Student: The target is a phycobiliprotein lyase from an unclassified Pseudanabaena, possibly just one domain: MTSSSPVVQRSLLSLVQDFFQLSEGKWRSQRRYYTLKDGETQEVVSFLTVQFLAQGSAELIHLADLHELEDATIFTCGTLATWESNYIGPSPKQTTGSTVFGVCGAQLYRDRGFSTSKPVIAQFSMRDPKTMCLRTEYSGNLFEEELTLPIATQTSLRWVG

The starting minibinder is: RRIRIVARSPSTRLVVLRRLPDGSREPVAVERSADGRSVTVDLDDDGDYIVVEQDEFVPFFFD

This is the structural model for those sequences.
Amino acid sequence: MTSSSPVVQRSLLSLVQDFFQLSEGKWRSQRRYYTLKDGETQEVVSFLTVQFLAQGSAELIHLADLHELEDATIFTCGTLATWESNYIGPSPKQTTGSTVFGVCGAQLYRDRGFSTSKPVIAQFSMRDPKTMCLRTEYSGNLFEEELTLPIATQTSLRWVG
Amino acid sequence: RRIRIVARSPSTRLVVLRRLPDGSREPVAVERSADGRSVTVDLDDDGDYIVVEQDEFVPFFFD
């Protein structure tokens, strides 16, 4: 068997490292919330700083502690997002926060769920270096999301309303 | 009940959250249209839901 060539595929680790490195920087996000029950709307403008986390970083060590893991080196890389959100309207307010993600194999560990304050684990896959697919189980249901990075920019897309 | 939600802007992404009695929020599974501008979702009549229009970037939902 001398004529076949192996198909070289990028490793999941290489792809997720590229994704987190490409997302590093400062971003501006605009969101609009509609509460269906009462028809209220709320506009939020957020400024984010996204940082790539190498294996052994302090943030990944803390993440391992939150998940009750003794060996933080199981996280091969990660990301830190820090934000300031500005709520626009008659009662404007400002909030701040942060979240940490750590990669272990095909799992993405997070210091809190976006719906809870408790640590959470999601499954992920990479379609290409700019597209992450997340799979999370809630109450026996499987939720799938795609996160696609914009082409060649460190600024987020703007709300054009 | 089953509804379809259409984005105001082609550059936005729709996320649907259910607000739980303890104040936390969880995502609701949606069916996305082929052009990415609408979602179809099954909602409970007595549920408390928030529709979020957000930039397509933001690699992870935050806040």

Where do they meet?

Tutor: The binder's fifth strand pairs with the target's strand around R32 and Y34. Its tail, a loop from D55 onward, lies across a largely hydrophobic target surface including W27, L48 and W83, beside R31. Its second and third strands approach target F114, S115 and E146. Every structure and outcome here is a computed view of the interface, not a laboratory measurement.

Student: What does the first step do, with binder mutations E26->N in strand three, A29->W in a loop and E53->T in strand five?

Tutor: It is predicted to be neutral, so the starting design remains the current lead. The pose shifts: N26 hydrogen-bonds to target S139, and W29 reaches target L142 and E144. T53 keeps the backbone pairing with target R32 but loses W159. Gains and losses may cancel.

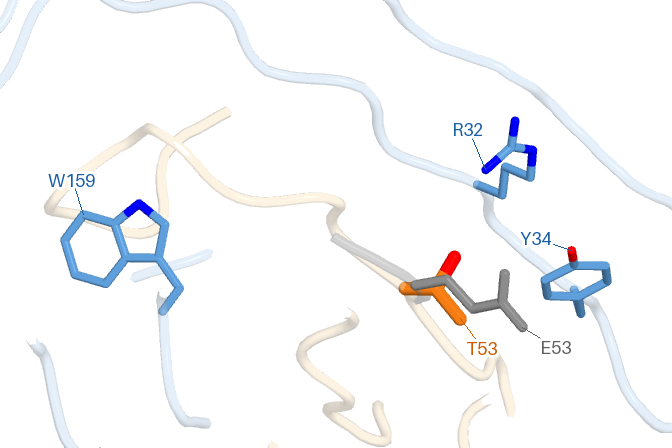
E53->T near target R32, Y34 and W159, with the old side chain gray, the new one orange and target residues blue. These views use one predicted model apiece and draw its polar contacts as dashes; a bond that most other predictions lack is treated as absent in the text.

Student: How about R25->Y and E26->M in strand three, with F62->W in the tail?

Tutor: That is predicted to be deleterious. Y25 loses the backbone hydrogen bond to target S115, while M26 meets target Y138. W62 leaves phenylalanine's place against target L48 and W83 for R112 and F114, perhaps because its larger ring fits poorly.

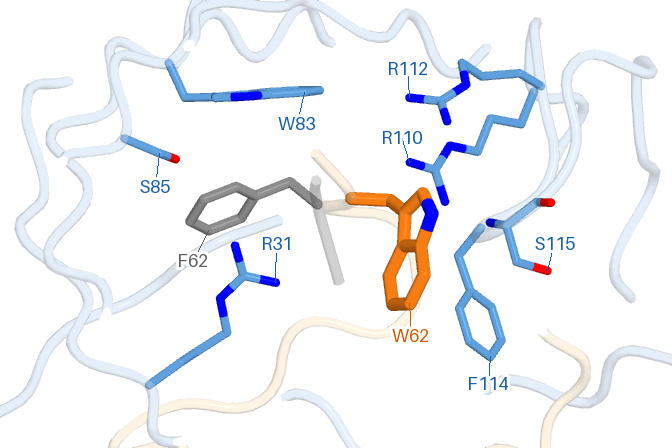
F62->W with target R31, W83, R112 and F114.

Student: And P59->R alone, in the tail?

Tutor: The prediction is neutral. Proline has no stable partner, and arginine forms a salt bridge with target E145. The cost of burying charges may offset their attraction.

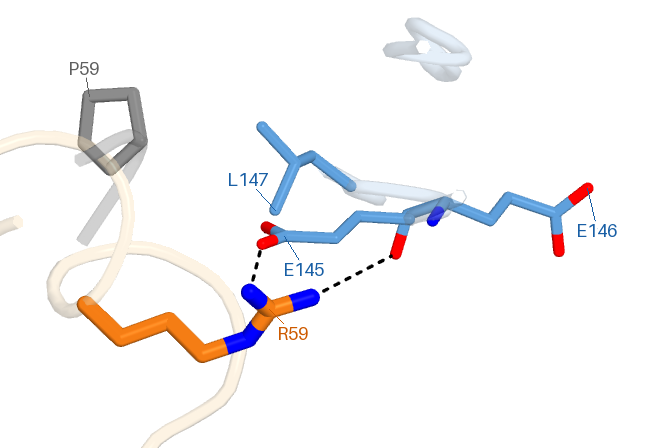
P59->R near target E145, E146 and L147.

Student: What about V51->F in strand five, plus V58->D and F61->P in the tail?

Tutor: This step is predicted to be beneficial and becomes the current lead. In a shifted pose, D58 turns a glancing contact into a hydrogen bond with target S29 and a salt bridge with R31. P61 swaps a backbone bond to target R110 for one to R31, and nestles against W83, R112 and F114. F51 still pairs with target Y34. Complementary charge and a stiffer tail could both help, though neither is isolated.

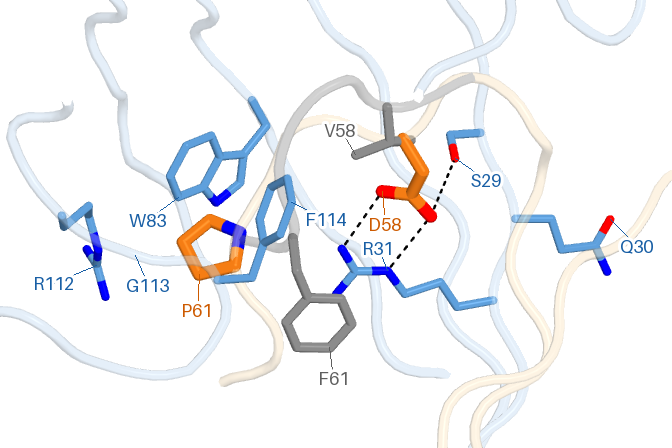
F61->P and V58->D among target S29, R31, W83, R112 and F114.

Student: Suppose we revert with F51->V and P61->F, and add R25->L?

Tutor: The combination is predicted to be deleterious. L25 rests against target S115 and V51 keeps the strand pairing, but F61 only grazes target T99 and R110 as the pose moves. Losing proline's seat is a plausible cause.

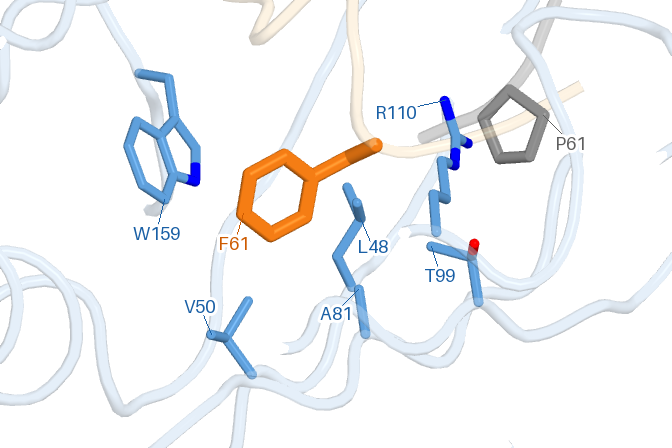
P61->F near target L48, V50, T99 and R110.

Student: What does D63->F do at the tail's tip?

Tutor: It is predicted to be deleterious. Phenylalanine finds a hydrophobic patch around target F101, L108 and L134, but aspartate's salt bridge to target R112 goes. The binder shifts, and its E56 loses the backbone pairing with target T148. New burial apparently fails to repay the disruption.

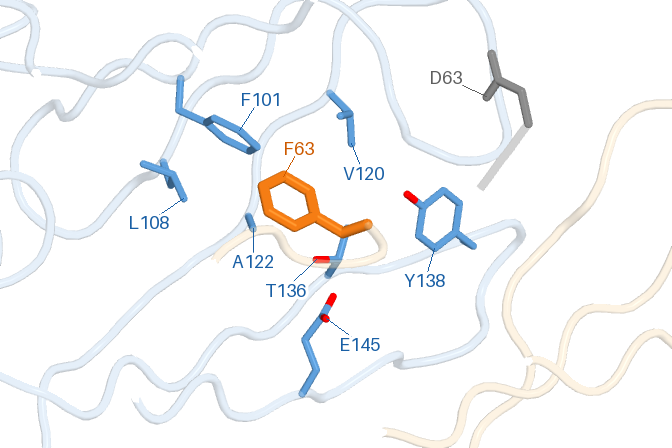
D63->F among target F101, L108, V120 and A122.

Student: Next, E26->H with the tail mutations F57->L and F60->V?

Tutor: Together they are predicted to be deleterious. H26 drops a hydrogen bond to target N141. L57 retains target W27 but loses S23, V50 and L149, while V60 abandons target L48 and W83 for K26 and W27. The smaller side chains may anchor the tail less well.

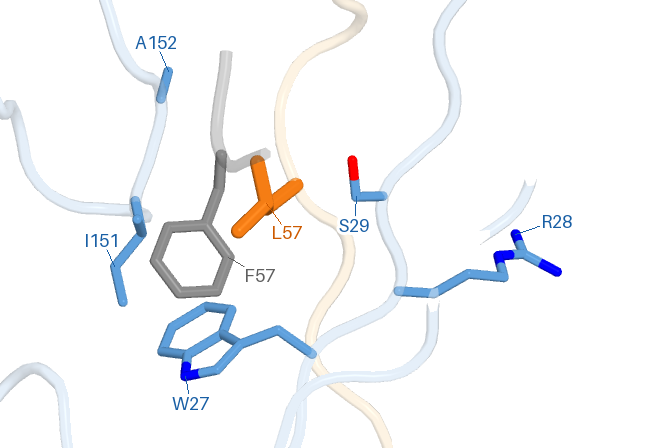
F57->L beside target W27, R28 and S29.

Student: And E53->Q and Q54->D in strand five, with F60->W?

Tutor: The predicted effect is strongly deleterious, and no reliable binding arrangement emerges. In the current lead, E53 pairs with target R32, Q54 touches R31, and F60 sits against L48 and W83. Tryptophan might overcrowd that spot, but there are no trustworthy new contacts to check.

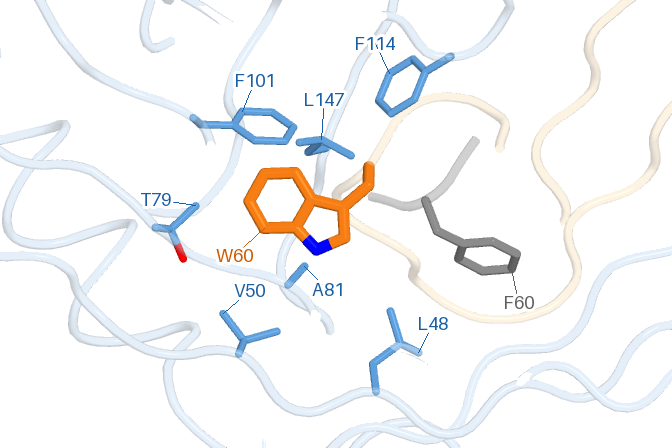
F60->W overlaid on the earlier pose, near target L48, V50 and F101.

Student: What follows from P27->E in strand three, E53->K and F62->M?

Tutor: This is predicted to be strongly deleterious. The pose shifts, and E27 loses target Y138, though K53 preserves the strand pairing. M62 still touches target F114 but loses the backbone bond to it, along with R31 and F143. That aromatic region probably prefers rings to a charge and a flexible chain.

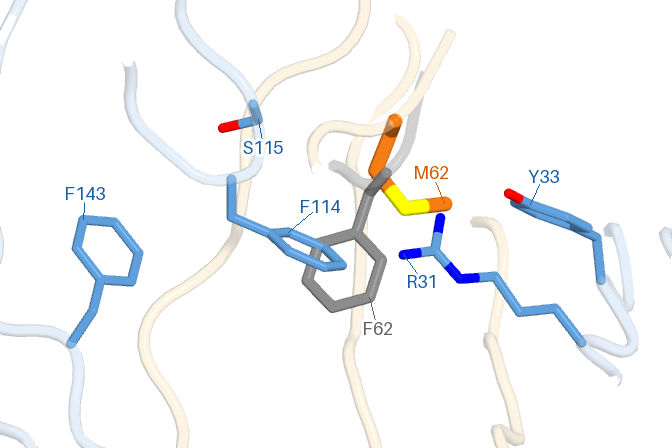
F62->M with target R31, Y33, F114 and F143.

Student: How do P27->R, E56->P and F57->D fare?

Tutor: They are predicted to be deleterious, despite R27 gaining a salt bridge to target E145. Both tail positions lose their backbone bonds to target T148; proline has no amide hydrogen to donate. Charged D57 also gives up phenylalanine's hydrophobic contacts with target W27, V50 and L149.

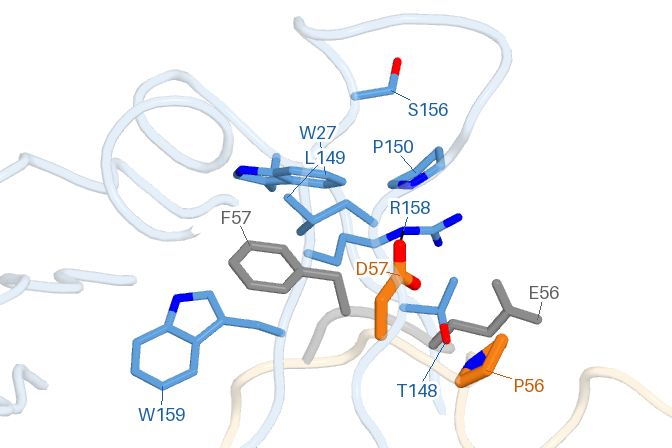
F57->D and E56->P near target W27, T148 and L149.

Student: What about D63->G by itself?

Tutor: Glycine is predicted to be deleterious here. The backbone bond to target Y87 survives, but the R112 salt bridge disappears. Phenylalanine loses it too, which suggests the acidic side chain helps secure the tail.

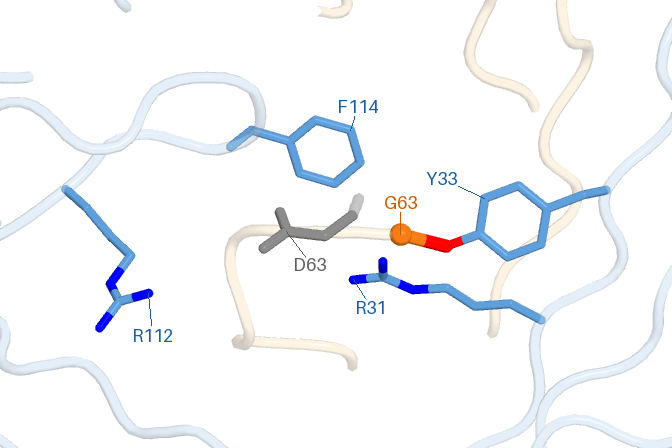
D63->G near target R31, R112 and F114.

Student: And F60->L alone?

Tutor: That mutation is predicted to be beneficial, giving a new current lead. Leucine keeps the backbone bond to target R31 and the contacts with L48 and W83, while no longer pressing against R31 and S46. It may fit more comfortably, though the contacts alone don't explain the gain.

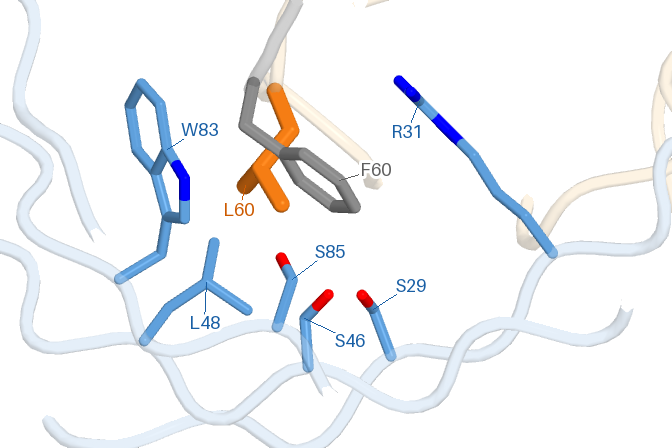
F60->L among target R31, S46, L48 and W83.

Student: What happens with R25->L, L43->V in strand four, and E56->Q?

Tutor: The step is predicted to be neutral, so it isn't kept. L25 only brushes target S115, much like arginine here. V43 settles against target L36, and Q56 preserves the backbone pairing with target T148. Binder I50, meanwhile, loses target Y33.

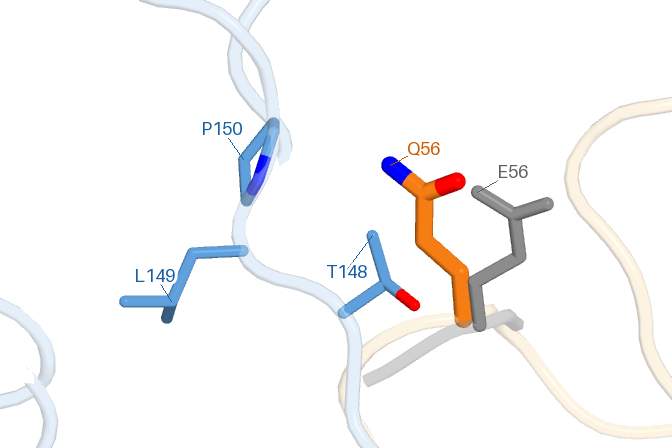
E56->Q beside target T148, L149 and P150.

Student: How about R19->K in strand two, with L60->R and P61->L?

Tutor: A strongly deleterious result is predicted. Position 19 contributes little contact either way. R60 hydrogen-bonds to target S46 and S85, but brings positive charge close to R31, probably causing repulsion. L61 leaves proline's seat for target F101 and L134, and binder F62 loses its backbone pairing with target F114.

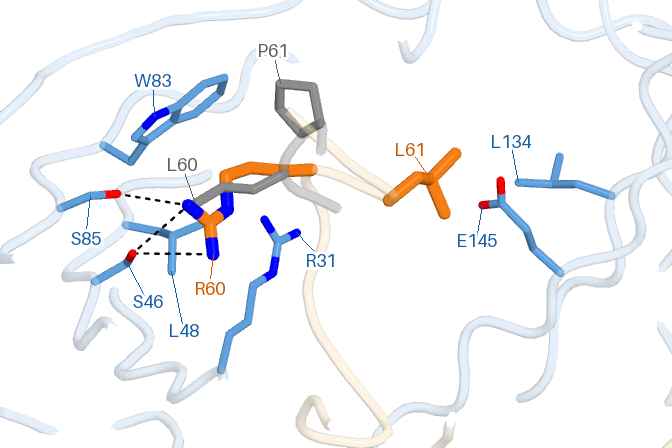
L60->R and P61->L among target R31, S46, W83 and L134.

Student: And S9->W in a loop, with F51->V and E56->Q?

Tutor: These are predicted to be beneficial, and the current lead takes all three. Serine has no lasting partner, whereas W9 lies against target R32 and hydrogen-bonds to Y34. V51 and Q56 keep their predecessors' contacts, and binder R25 regains its backbone bond to target S115. Tryptophan is the likeliest contributor, though it is never tried alone.

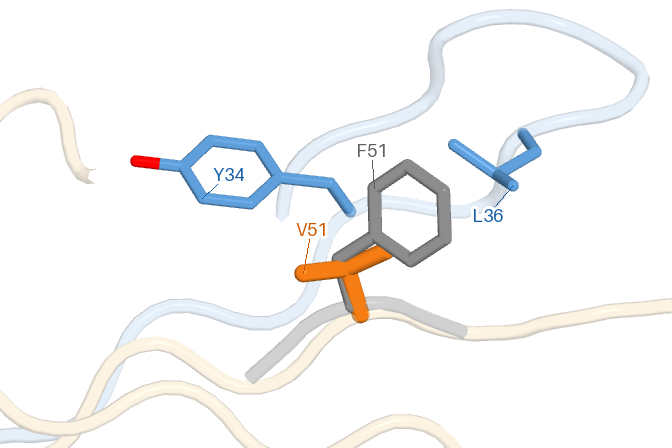
F51->V beside target Y34 and L36.

Student: What does R25->I do?

Tutor: It is predicted to be strongly deleterious. The backbone bond to target S115 breaks, the pose shifts, and binder W9 and R13 lose their bonds to target Y34 and E146. Leucine is tolerated in one earlier combination, so isoleucine's branching near the backbone may matter, but that is uncertain.

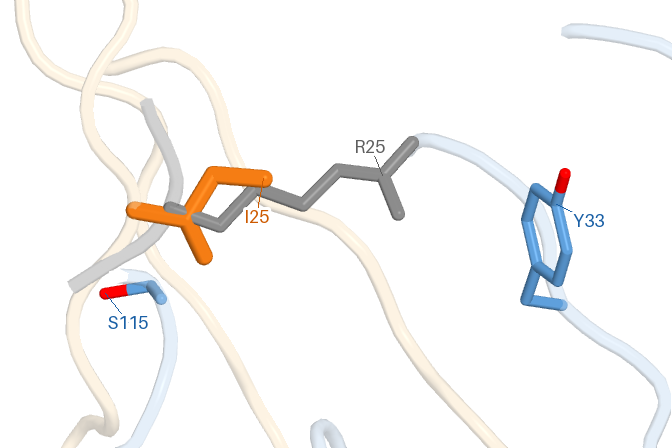
R25->I near target Y33 and S115.

Student: Which design is best overall?

Tutor: The one carrying S9->W, E56->Q, V58->D, F60->L and F61->P, with position 51 back to valine. Its modelled interface is confident, and it is predicted to be far better than the start: RRIRIVARWPSTRLVVLRRLPDGSREPVAVERSADGRSVTVDLDDDGDYIVVEQDQFDPLPFD

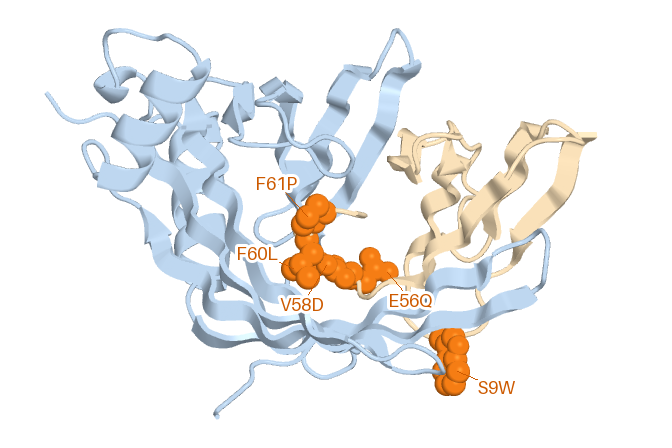
The final complex, with the target pale blue, the binder pale orange and side chains differing from the start as orange spheres.

Student: So what does this target want from a binder?

Tutor: The predictions favor a strand, binder residues 49 to 53, paired with target R32 through L36, and a closely fitted tail. That tail suits an aromatic at 57 against target W27, leucine at 60 against L48 and W83, proline at 61, and phenylalanine at 62 beside F114. Aspartates at 58 and 63 complement target R31 and R112. Outside the tail, they favor keeping R25 and P27, and probably tryptophan at 9.

They disfavor isoleucine at 25 and trading away the acid at 63. Less certainly, because those mutations come in groups, they argue against proline at 56, charge at 27 or 57, and arginine or tryptophan at 60.